Client: Which surface of the target, a TIR domain-containing protein from Bacteroidales, does this nanobody cover?

Target: MDKKIIENAAIACDNVAKAINGMQLGRPCNSCCPGRDALINTINQLIVEIRDTEPECFQRLMLELQNIKSPYNQCVQPYQFGAINAITNILKNKYIDAKKGKRKIFISHSHSDKTIVDGFVKDILKVGCGFKDYDLFCTLDTSTIRTGDDFREKIIENMRDCDFIFLFVSENYNQSDVCKNEMGAAWALENKRILPFTLPKITFDQMGFLNVVKQGASIADGNKLDELYQELCEFYEIAPDWRSFNKAKGDFLDLVAKL

Starting binder: EVQLLESGGGEVQPGGSLRLSCAASGFTVSESIMSWYRQAPGKQREWVSVINSEGFTEYAESVKGRFTISRDNAKNTLYLQMSSLRAEDTAVYYCAKAKKYWFSIEVAYWGQGTLVTVKP

Computed backbone of the complex, before any changes:
């Protein structure tokens, strides 16, 4: 397995995801043709590399690659991209990140919420709590997966490999029957701590299990972010640095106020 | 020590009814978040129903209107009344108790399960 091929495909996926997020925020696409062409090229190489070792991923990538080749010289659209991004991140987790048994944190969110979730990851988890990239598994946007329960089940299996499961619930997240089913499945995992966050303008009345446990804390609730930090420090046996955390929290809350 | 013991499973015809019981010890059911789960053969475990200390309940869409979660505080026992049973309700049913931390919540305590079989 040539890990560089998987790394290159993951980079191409990240660049396309950023372009999609920018278009959904109303920004002009700055890199349509290079992003699409780079993705196609790296996925073609990935397909050759995994053909014998990952036959299910190979078959699915072959199908999805045909879908993004269809309109010439256009930006990759969300409906064309989701499965490619999901499979590439599964392969990255298996072969690049070489994680054995346990990542620390699984992060579930809609790709439409990427800007605020990336801010949370950067300011709260990395700067504030000191987590490194290898501690975090940022899941694919489950609202863009259109195929097979098998891939959903594989995502849930990766949740088992983490200590904590962060759910960033939004209107976009709640509009997906698939996302609601994954949230329910997360509650069925043994010995997993679930951290549900609500994004701005979310209502609780369709959160099912969460309505009863009343654990939907807003990501803008500074007191709840303090409770999060305390819990993570206790779980990982880290002496808290409240001055550093409070600085990072302030930066994140300023970002949230601008959105 | 927290212990959960399920009972009341068995075979039933489609359209039939069963009541599952979960006898609890080491904690007070009426002060806890209690839930039922099920696992059909070859499938992932799934949430069925939940009740909190205030008596608020919720149900999975697949069982709404057919299943009722309840408790008996004097017996420290959780119940699941199942009616209008279907073949797809065939599963091992688990009683579970949540544990709260500073921010997070975990379904930390599980019974050993009781089998419900709905004949085709």
């Amino acid at each position: 397995m040539d890990k560089k091929i998987i790394e290159n495909a993951a980079i191409a996926c990240d660049n396309v995801a950023k372009a999609i997020n920018g278009m959904q925020l109303g920004r002009p696409c700055n890199s349509c043709c290079p992003g699409r062409d780079a993705l196609i090229n790296t996925i073609n190489q990935l397909i050759v590399e995994i053909r014998d070792t990952e036959p299910e991923c190979f078959q699915r990538l072959m199908l999805e690659l045909q879908n993004i080749k269809s309109p010439y010289n256009q930006c990759v659209q969300p409906y064309q991209f989701g499965a490619i991004n999901a499979i590439t991140n599964i392969l990255k987790n298996k072969y690049i990140d070489a994680k054995k048994g346990k990542r620390k944190i699984f992060i579930s969110h809609s790709h439409s919420d990427k800007t605020i979730v990336d801010g949370f990851v950067k300011d709260i988890l990395k700067v504030g709590c000191g987590f490194k990239d290898y501690d975090l598994f940022c899941t694919l946007d489950t609202s863009t997966i259109r195929t097979g329960d098998d891939f959903r089940e594989k995502i849930i299996e990766n949740m088992r490999d983490c200590d904590f499961i962060f759910l960033f619930v939004s209107e976009n997240y709640n509009q997906s029957d698939v996302c609601k089913n994954e949230m329910g499945a997360a509650w069925a995992l043994e010995n997993k701590r679930i951290l549900p966050f609500t994004l701005p303008k979310i209502t609780f009345d369709q959160m099912g299990f969460l309505n009863v446990v009343k654990q939907g804390a807003s990501i803008a609730d500074g007191n709840k972010l303090d409770e999060l930090y305390q819990e993570l420090c206790e779980f990982y046996e880290i002496a808290p640095d409240w001055r550093s955390f409070n600085k990072a929290k302030g930066d994140f809350l300023d970002l949230v106020a601008k959105l | 020590e927290v212990q959960l013991l399920e009972s009341g499973g068995g075979e039933v015809q489609p359209g039939g009814s069963l009541r599952l019981s979960c006898a609890a010890s080491g904690f007070t059911v009426s002060e806890s978040i209690m839930s039922w789960y099920r696992q059909a053969p070859g499938k992932q475990r799934e949430w069925v129903s939940v009740i909190n200390s205030e008596g608020f309940t919720e149900y999975a869409e697949s069982v709404k209107g057919r299943f009722t979660i309840s408790r008996d505080n004097a017996k420290n026992t959780l119940y699941l009344q199942m009616s209008s049973l279907r073949a797809e309700d065939t599963a091992v049913y688990y009683c579970a108790k949540a544990k709260k931390y500073w921010f997070s919540i975990e379904v930390a305590y599980w019974g050993q399960g009781t089998l419900v079989t709905v004949k085709p």

Consultant: It covers a hydrophobic patch around target Trp187, Phe209 and Val212, the strand from Arg193 to Leu195, and an acidic helix bearing Glu227, Glu231 and Glu234. The binder's framework and CDR2 lie on the patch, while CDR3 extends over the strand and helix. All structures and outcomes here are computed predictions rather than assay measurements. Numbering is sequential along each chain, not an antibody scheme, so any residue above 120 is the target's. Each candidate builds on and is compared with the reference, the best design so far.

Client: Is Phe56Gln + Ser104Val good or bad for binding?

Consultant: Very bad, by prediction. Binder Ser104 hydrogen-bonds to target Glu231, while Phe56 only grazes Val212. The candidate has no reliable pose, so blaming the lost hydroxyl is an inference.

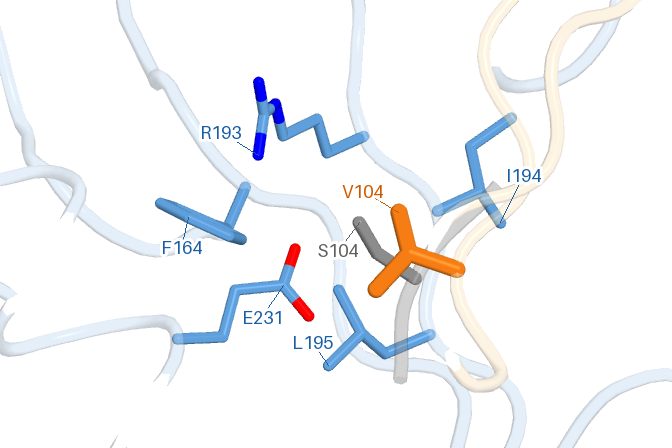
Ser104Val near target Arg193, Leu195 and Glu231, with the old side chain gray, the new one orange and target residues blue. Each close-up shows one of several predicted models, with close polar atoms joined by dashes; only those that persist from model to model count as bonds in the text.

Client: Would Phe56His + Val107Met help or hurt?

Consultant: Help, in the model, and both carry forward. His56 in CDR2 stays at the fringe, and Met107 in CDR3 only brushes target Trp187, where valine packed. These contacts don't explain the gain.

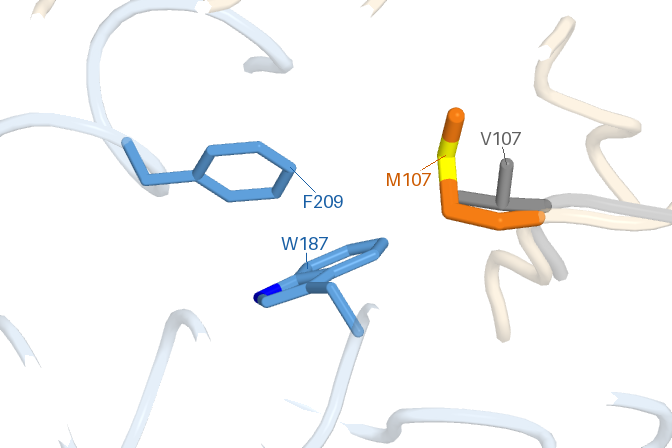
Val107Met beside target Trp187 and Phe209.

Client: Explain what Ser35Thr + Phe103Leu does.

Consultant: It enhances predicted binding and becomes the reference. Thr35 in CDR1 rests against target Phe209, which serine hardly reached. Leu103 gives up Phe197 but keeps Leu195 and Leu228, adding a backbone hydrogen bond with Gly216. Either mutation could be responsible.

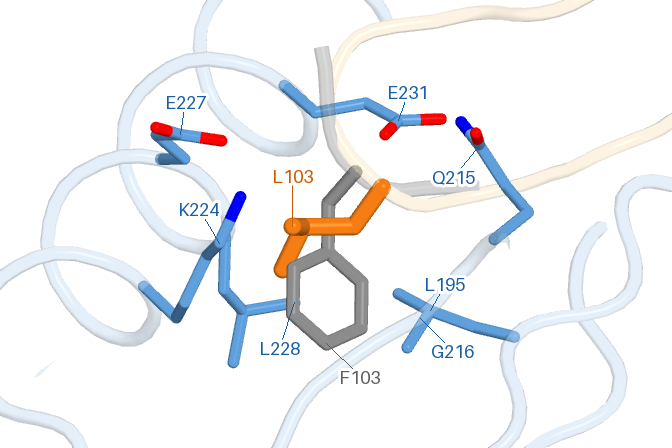
Phe103Leu among target Leu195, Gly216 and Leu228.

Client: Good or bad: Tyr101Trp + Ser104Asn?

Consultant: Bad, by a large predicted margin. Both original residues lie against target Arg193. Larger replacements may crowd that strand, but there is no trustworthy pose to check.

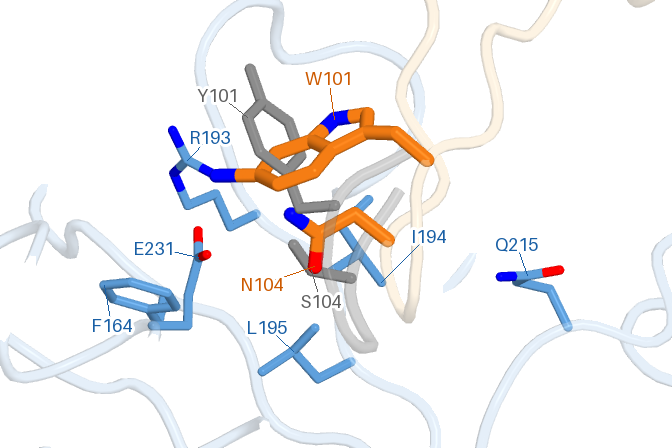
Tyr101Trp and Ser104Asn near target Arg193, Gln215 and Glu231.

Client: Does Glu58Asp + Leu103Asp help or hurt?

Consultant: It is expected to hurt badly, with no dependable pose. Binder Glu58 touches target Gly208 and Val212, and Leu103 sits among Leu195, Leu228 and Glu227. A carboxylate probably suits that greasy, acid-edged pocket poorly.

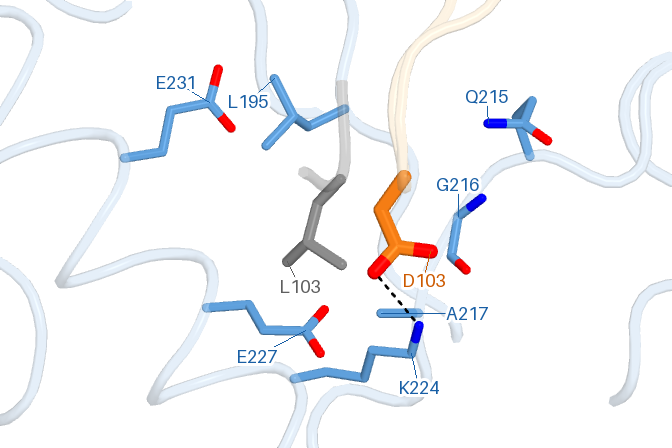
Leu103Asp among target Leu195, Ala217 and Glu227.

Client: What does Lys100Tyr + Glu106His do?

Consultant: It greatly impairs modelled binding. Tyr100 still meets target Gln215 but lacks lysine's hydrogen bond to the Val213 backbone. His106 keeps Asn191 and loses Lys192. Their effects can't be separated.

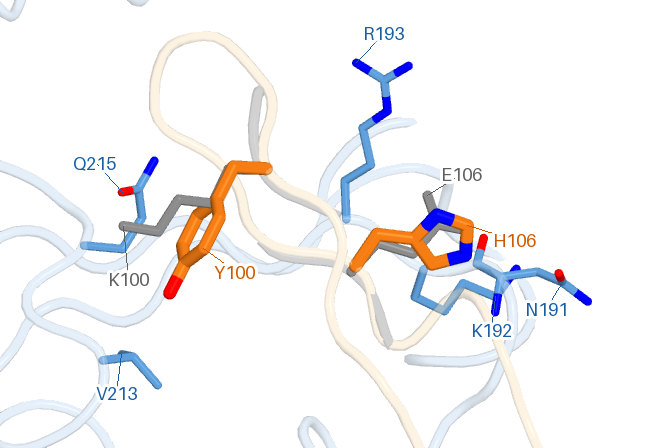
Lys100Tyr and Glu106His with target Asn191, Lys192, Val213 and Gln215.

Client: Is Thr35Asn + Tyr101Phe good or bad?

Consultant: Neither, as computed, so the reference stays. Asn35 leaves target Phe209, while binder Tyr37 and Trp47 gain contacts with Trp187. Phe101 retains tyrosine's contacts with Arg193 and Gln215, suggesting the hydroxyl is dispensable.

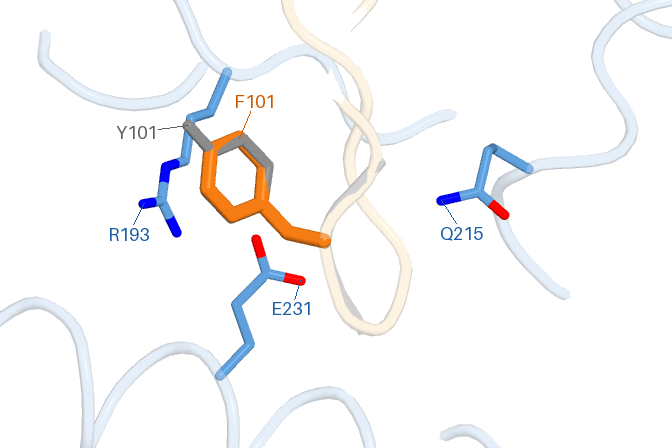
Tyr101Phe beside target Arg193, Gln215 and Glu231.

Client: Would Tyr101Asp + Glu106Tyr help or hurt?

Consultant: Hurt severely, the prediction says. Asp101 trades ring packing against target Arg193 for a salt bridge. Tyr106 finds no steady partner where glutamate met Asn191 and Lys192, and the binder shifts.

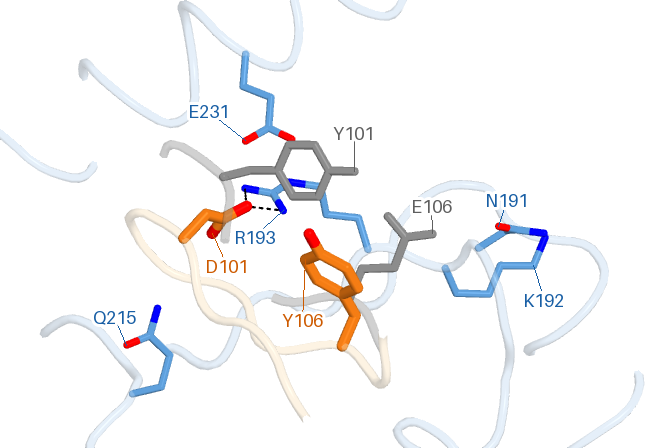
Tyr101Asp and Glu106Tyr near target Asn191, Lys192 and Arg193.

Client: Explain the effect of Asn52Gly + Tyr101Asp.

Consultant: Predicted binding falls sharply. Gly52 loses asparagine's packing and hydrogen bond with target Val212. Asp101 again pairs with Arg193 in a shifted pose, so that salt bridge may be a poor substitute for a ring, though neither candidate isolates it.

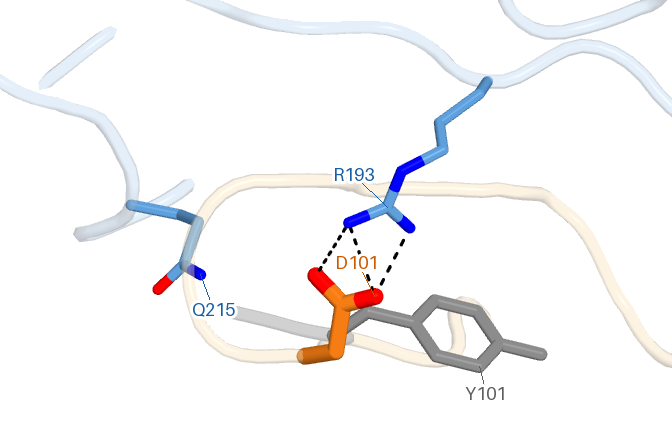
Tyr101Asp near target Arg193 and Gln215, with the old binder laid onto the new pose.

Client: Good or bad for binding: Lys100Thr + Trp102Tyr?

Consultant: Neither, in the model, and the reference holds. Thr100 loses the bond to target Val213 but still touches Gln215. Tyr102, like tryptophan, lies along the acidic helix and hydrogen-bonds to Glu234, which may be why it is tolerated.

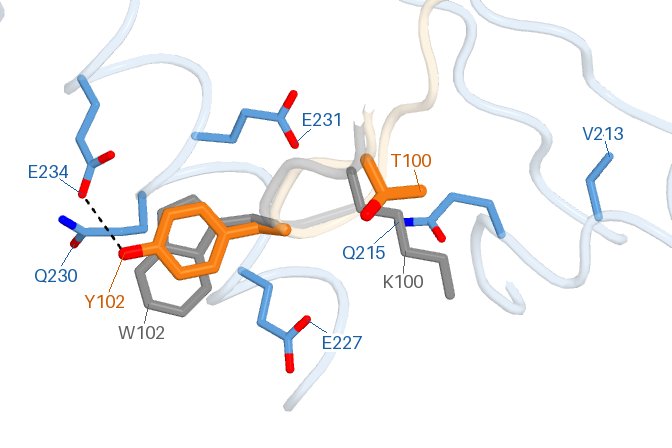
Lys100Thr and Trp102Tyr with target Val213, Gln215 and Glu234.

Client: Will Ser104Ile + Met107Asn help or hurt?

Consultant: It is predicted to hurt greatly. Ile104 reaches target Phe164 but forfeits serine's hydrogen bonds to Glu231. Asn107 exchanges Phe209 packing for bonds to the Trp187 and Asn191 backbones, which apparently don't compensate.

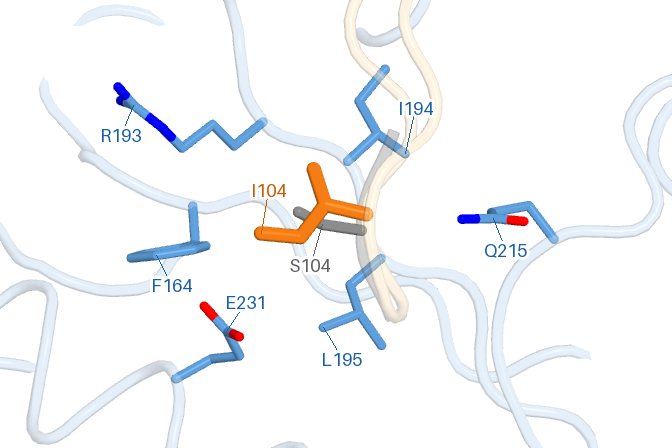
Ser104Ile among target Phe164, Leu195 and Glu231.

Client: What does Leu103Phe + Ser104Leu do to binding?

Consultant: It impairs computed binding heavily, leaving no credible pose. Phenylalanine occupies the target's Leu195 pocket in the starting design, so suspicion falls more on Leu104, whose side chain cannot hydrogen-bond to Glu231.

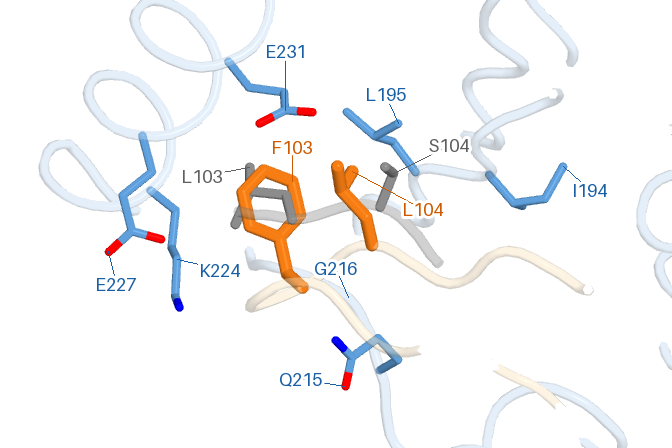
Leu103Phe and Ser104Leu near target Leu195, Gly216 and Glu231.

Client: Is Leu103Phe + Ile105Leu good or bad?

Consultant: Very bad, as modelled. Phe103 regains target Phe197 but loses the Gly216 backbone bond, and Leu105 keeps isoleucine's partners. Binder Tyr101 and Trp102 lose backbone hydrogen bonds, hinting at a disturbed loop, but the contacts hardly explain so large a drop.

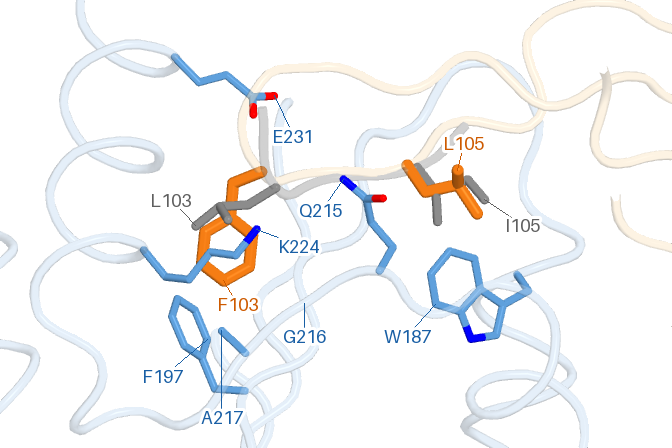
Leu103Phe and Ile105Leu with target Trp187, Phe197 and Gly216.

Client: Would Trp102Lys + Ser104Met help or hurt?

Consultant: Hurt, by prediction. Lys102 loses tryptophan's hold on the acidic helix, making only a backbone bond to target Gln215. Met104 reaches Phe164 and Phe166 but drops the Glu231 hydrogen bonds. Its extra packing may soften the loss.

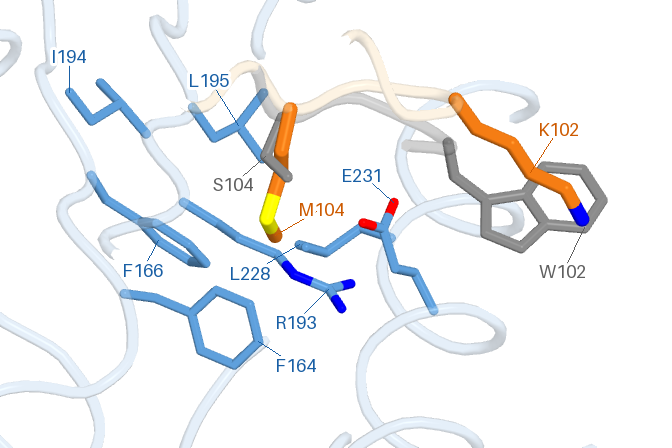
Trp102Lys and Ser104Met with target Phe164, Phe166 and Glu231.

Client: Explain what Trp102Glu + Leu103Phe does.

Consultant: It impairs predicted binding. Glu102 gives up the helix packing and sits near target Glu227, where like charges probably repel. Phe103 again gains Phe197 and loses the Gly216 backbone bond.

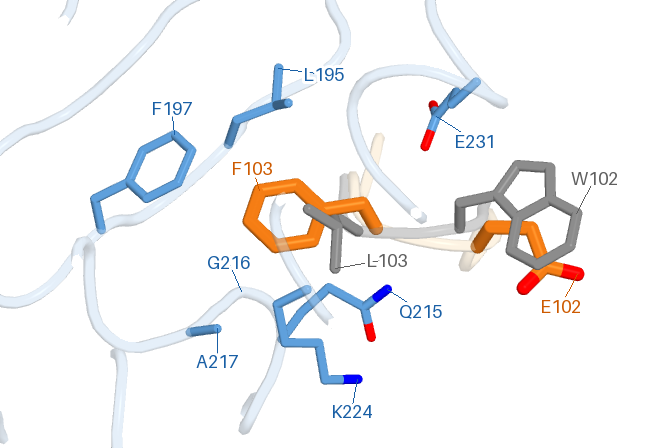
Trp102Glu and Leu103Phe with target Phe197, Gly216 and Glu231.

Client: Good or bad: Trp102Arg + Glu106Ala?

Consultant: Good, in the model, making this the reference. Arg102 stays against target Gln230 and Glu231 and forms a salt bridge with Glu234, a plausible charge match. Ala106 keeps only Asn191, with which binder Met107 gains a backbone bond. The credit belongs to the pair.

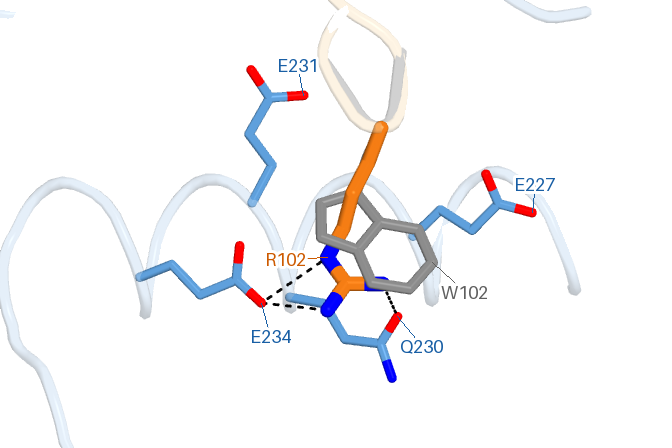
Trp102Arg beside target Glu227, Gln230, Glu231 and Glu234.

Client: Does Arg102Tyr + Ser104Asp help or hurt?

Consultant: It hurts predicted binding severely. Tyr102 loses the salt bridge to target Glu234. Asp104 gains one with Arg193, but puts negative charge beside Glu231, probably turning serine's hydrogen bond into repulsion.

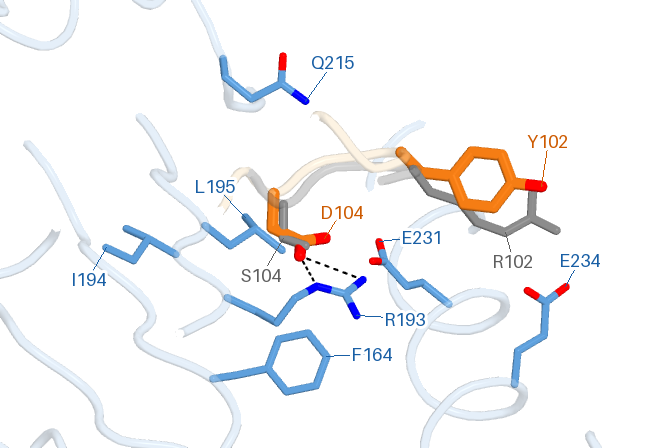
Arg102Tyr and Ser104Asp near target Arg193, Glu231 and Glu234.

Client: Which design ranks best overall?

Consultant: The one carrying Ser35Thr + Phe56His + Trp102Arg + Phe103Leu + Glu106Ala + Val107Met. Its predicted binding is far better than the start's, with a confidently modelled interface.

Final binder: EVQLLESGGGEVQPGGSLRLSCAASGFTVSESIMTWYRQAPGKQREWVSVINSEGHTEYAESVKGRFTISRDNAKNTLYLQMSSLRAEDTAVYYCAKAKKYRLSIAMAYWGQGTLVTVKP

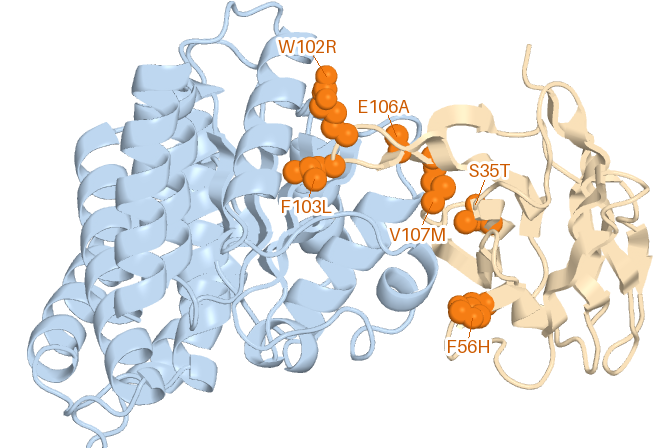
The whole final complex, with the target pale blue, the binder pale orange and side chains that differ from the start as orange spheres.

Client: What does this target want from a binder?

Consultant: The predictions favor an interface carried by CDR3 positions 101 to 105, though paired mutations make each preference an inference. They point to an aromatic ring at 101 against target Arg193, and at 102 a side chain that lies along the acidic helix and bonds to Glu234, with arginine in the best design and tryptophan or tyrosine workable. Leucine at 103 suits the Leu195 pocket, serine at 104 hydrogen-bonds to Glu231, and isoleucine at 105 meets Trp187. Binder Tyr37, Trp47, Val50 and Asn52 cover the hydrophobic patch.

They disfavor acidic residues at 101 to 104 and every tried replacement of Ser104. Positive charge at 102 appears to be no guarantee, since the lysine candidate loses contact with the helix there.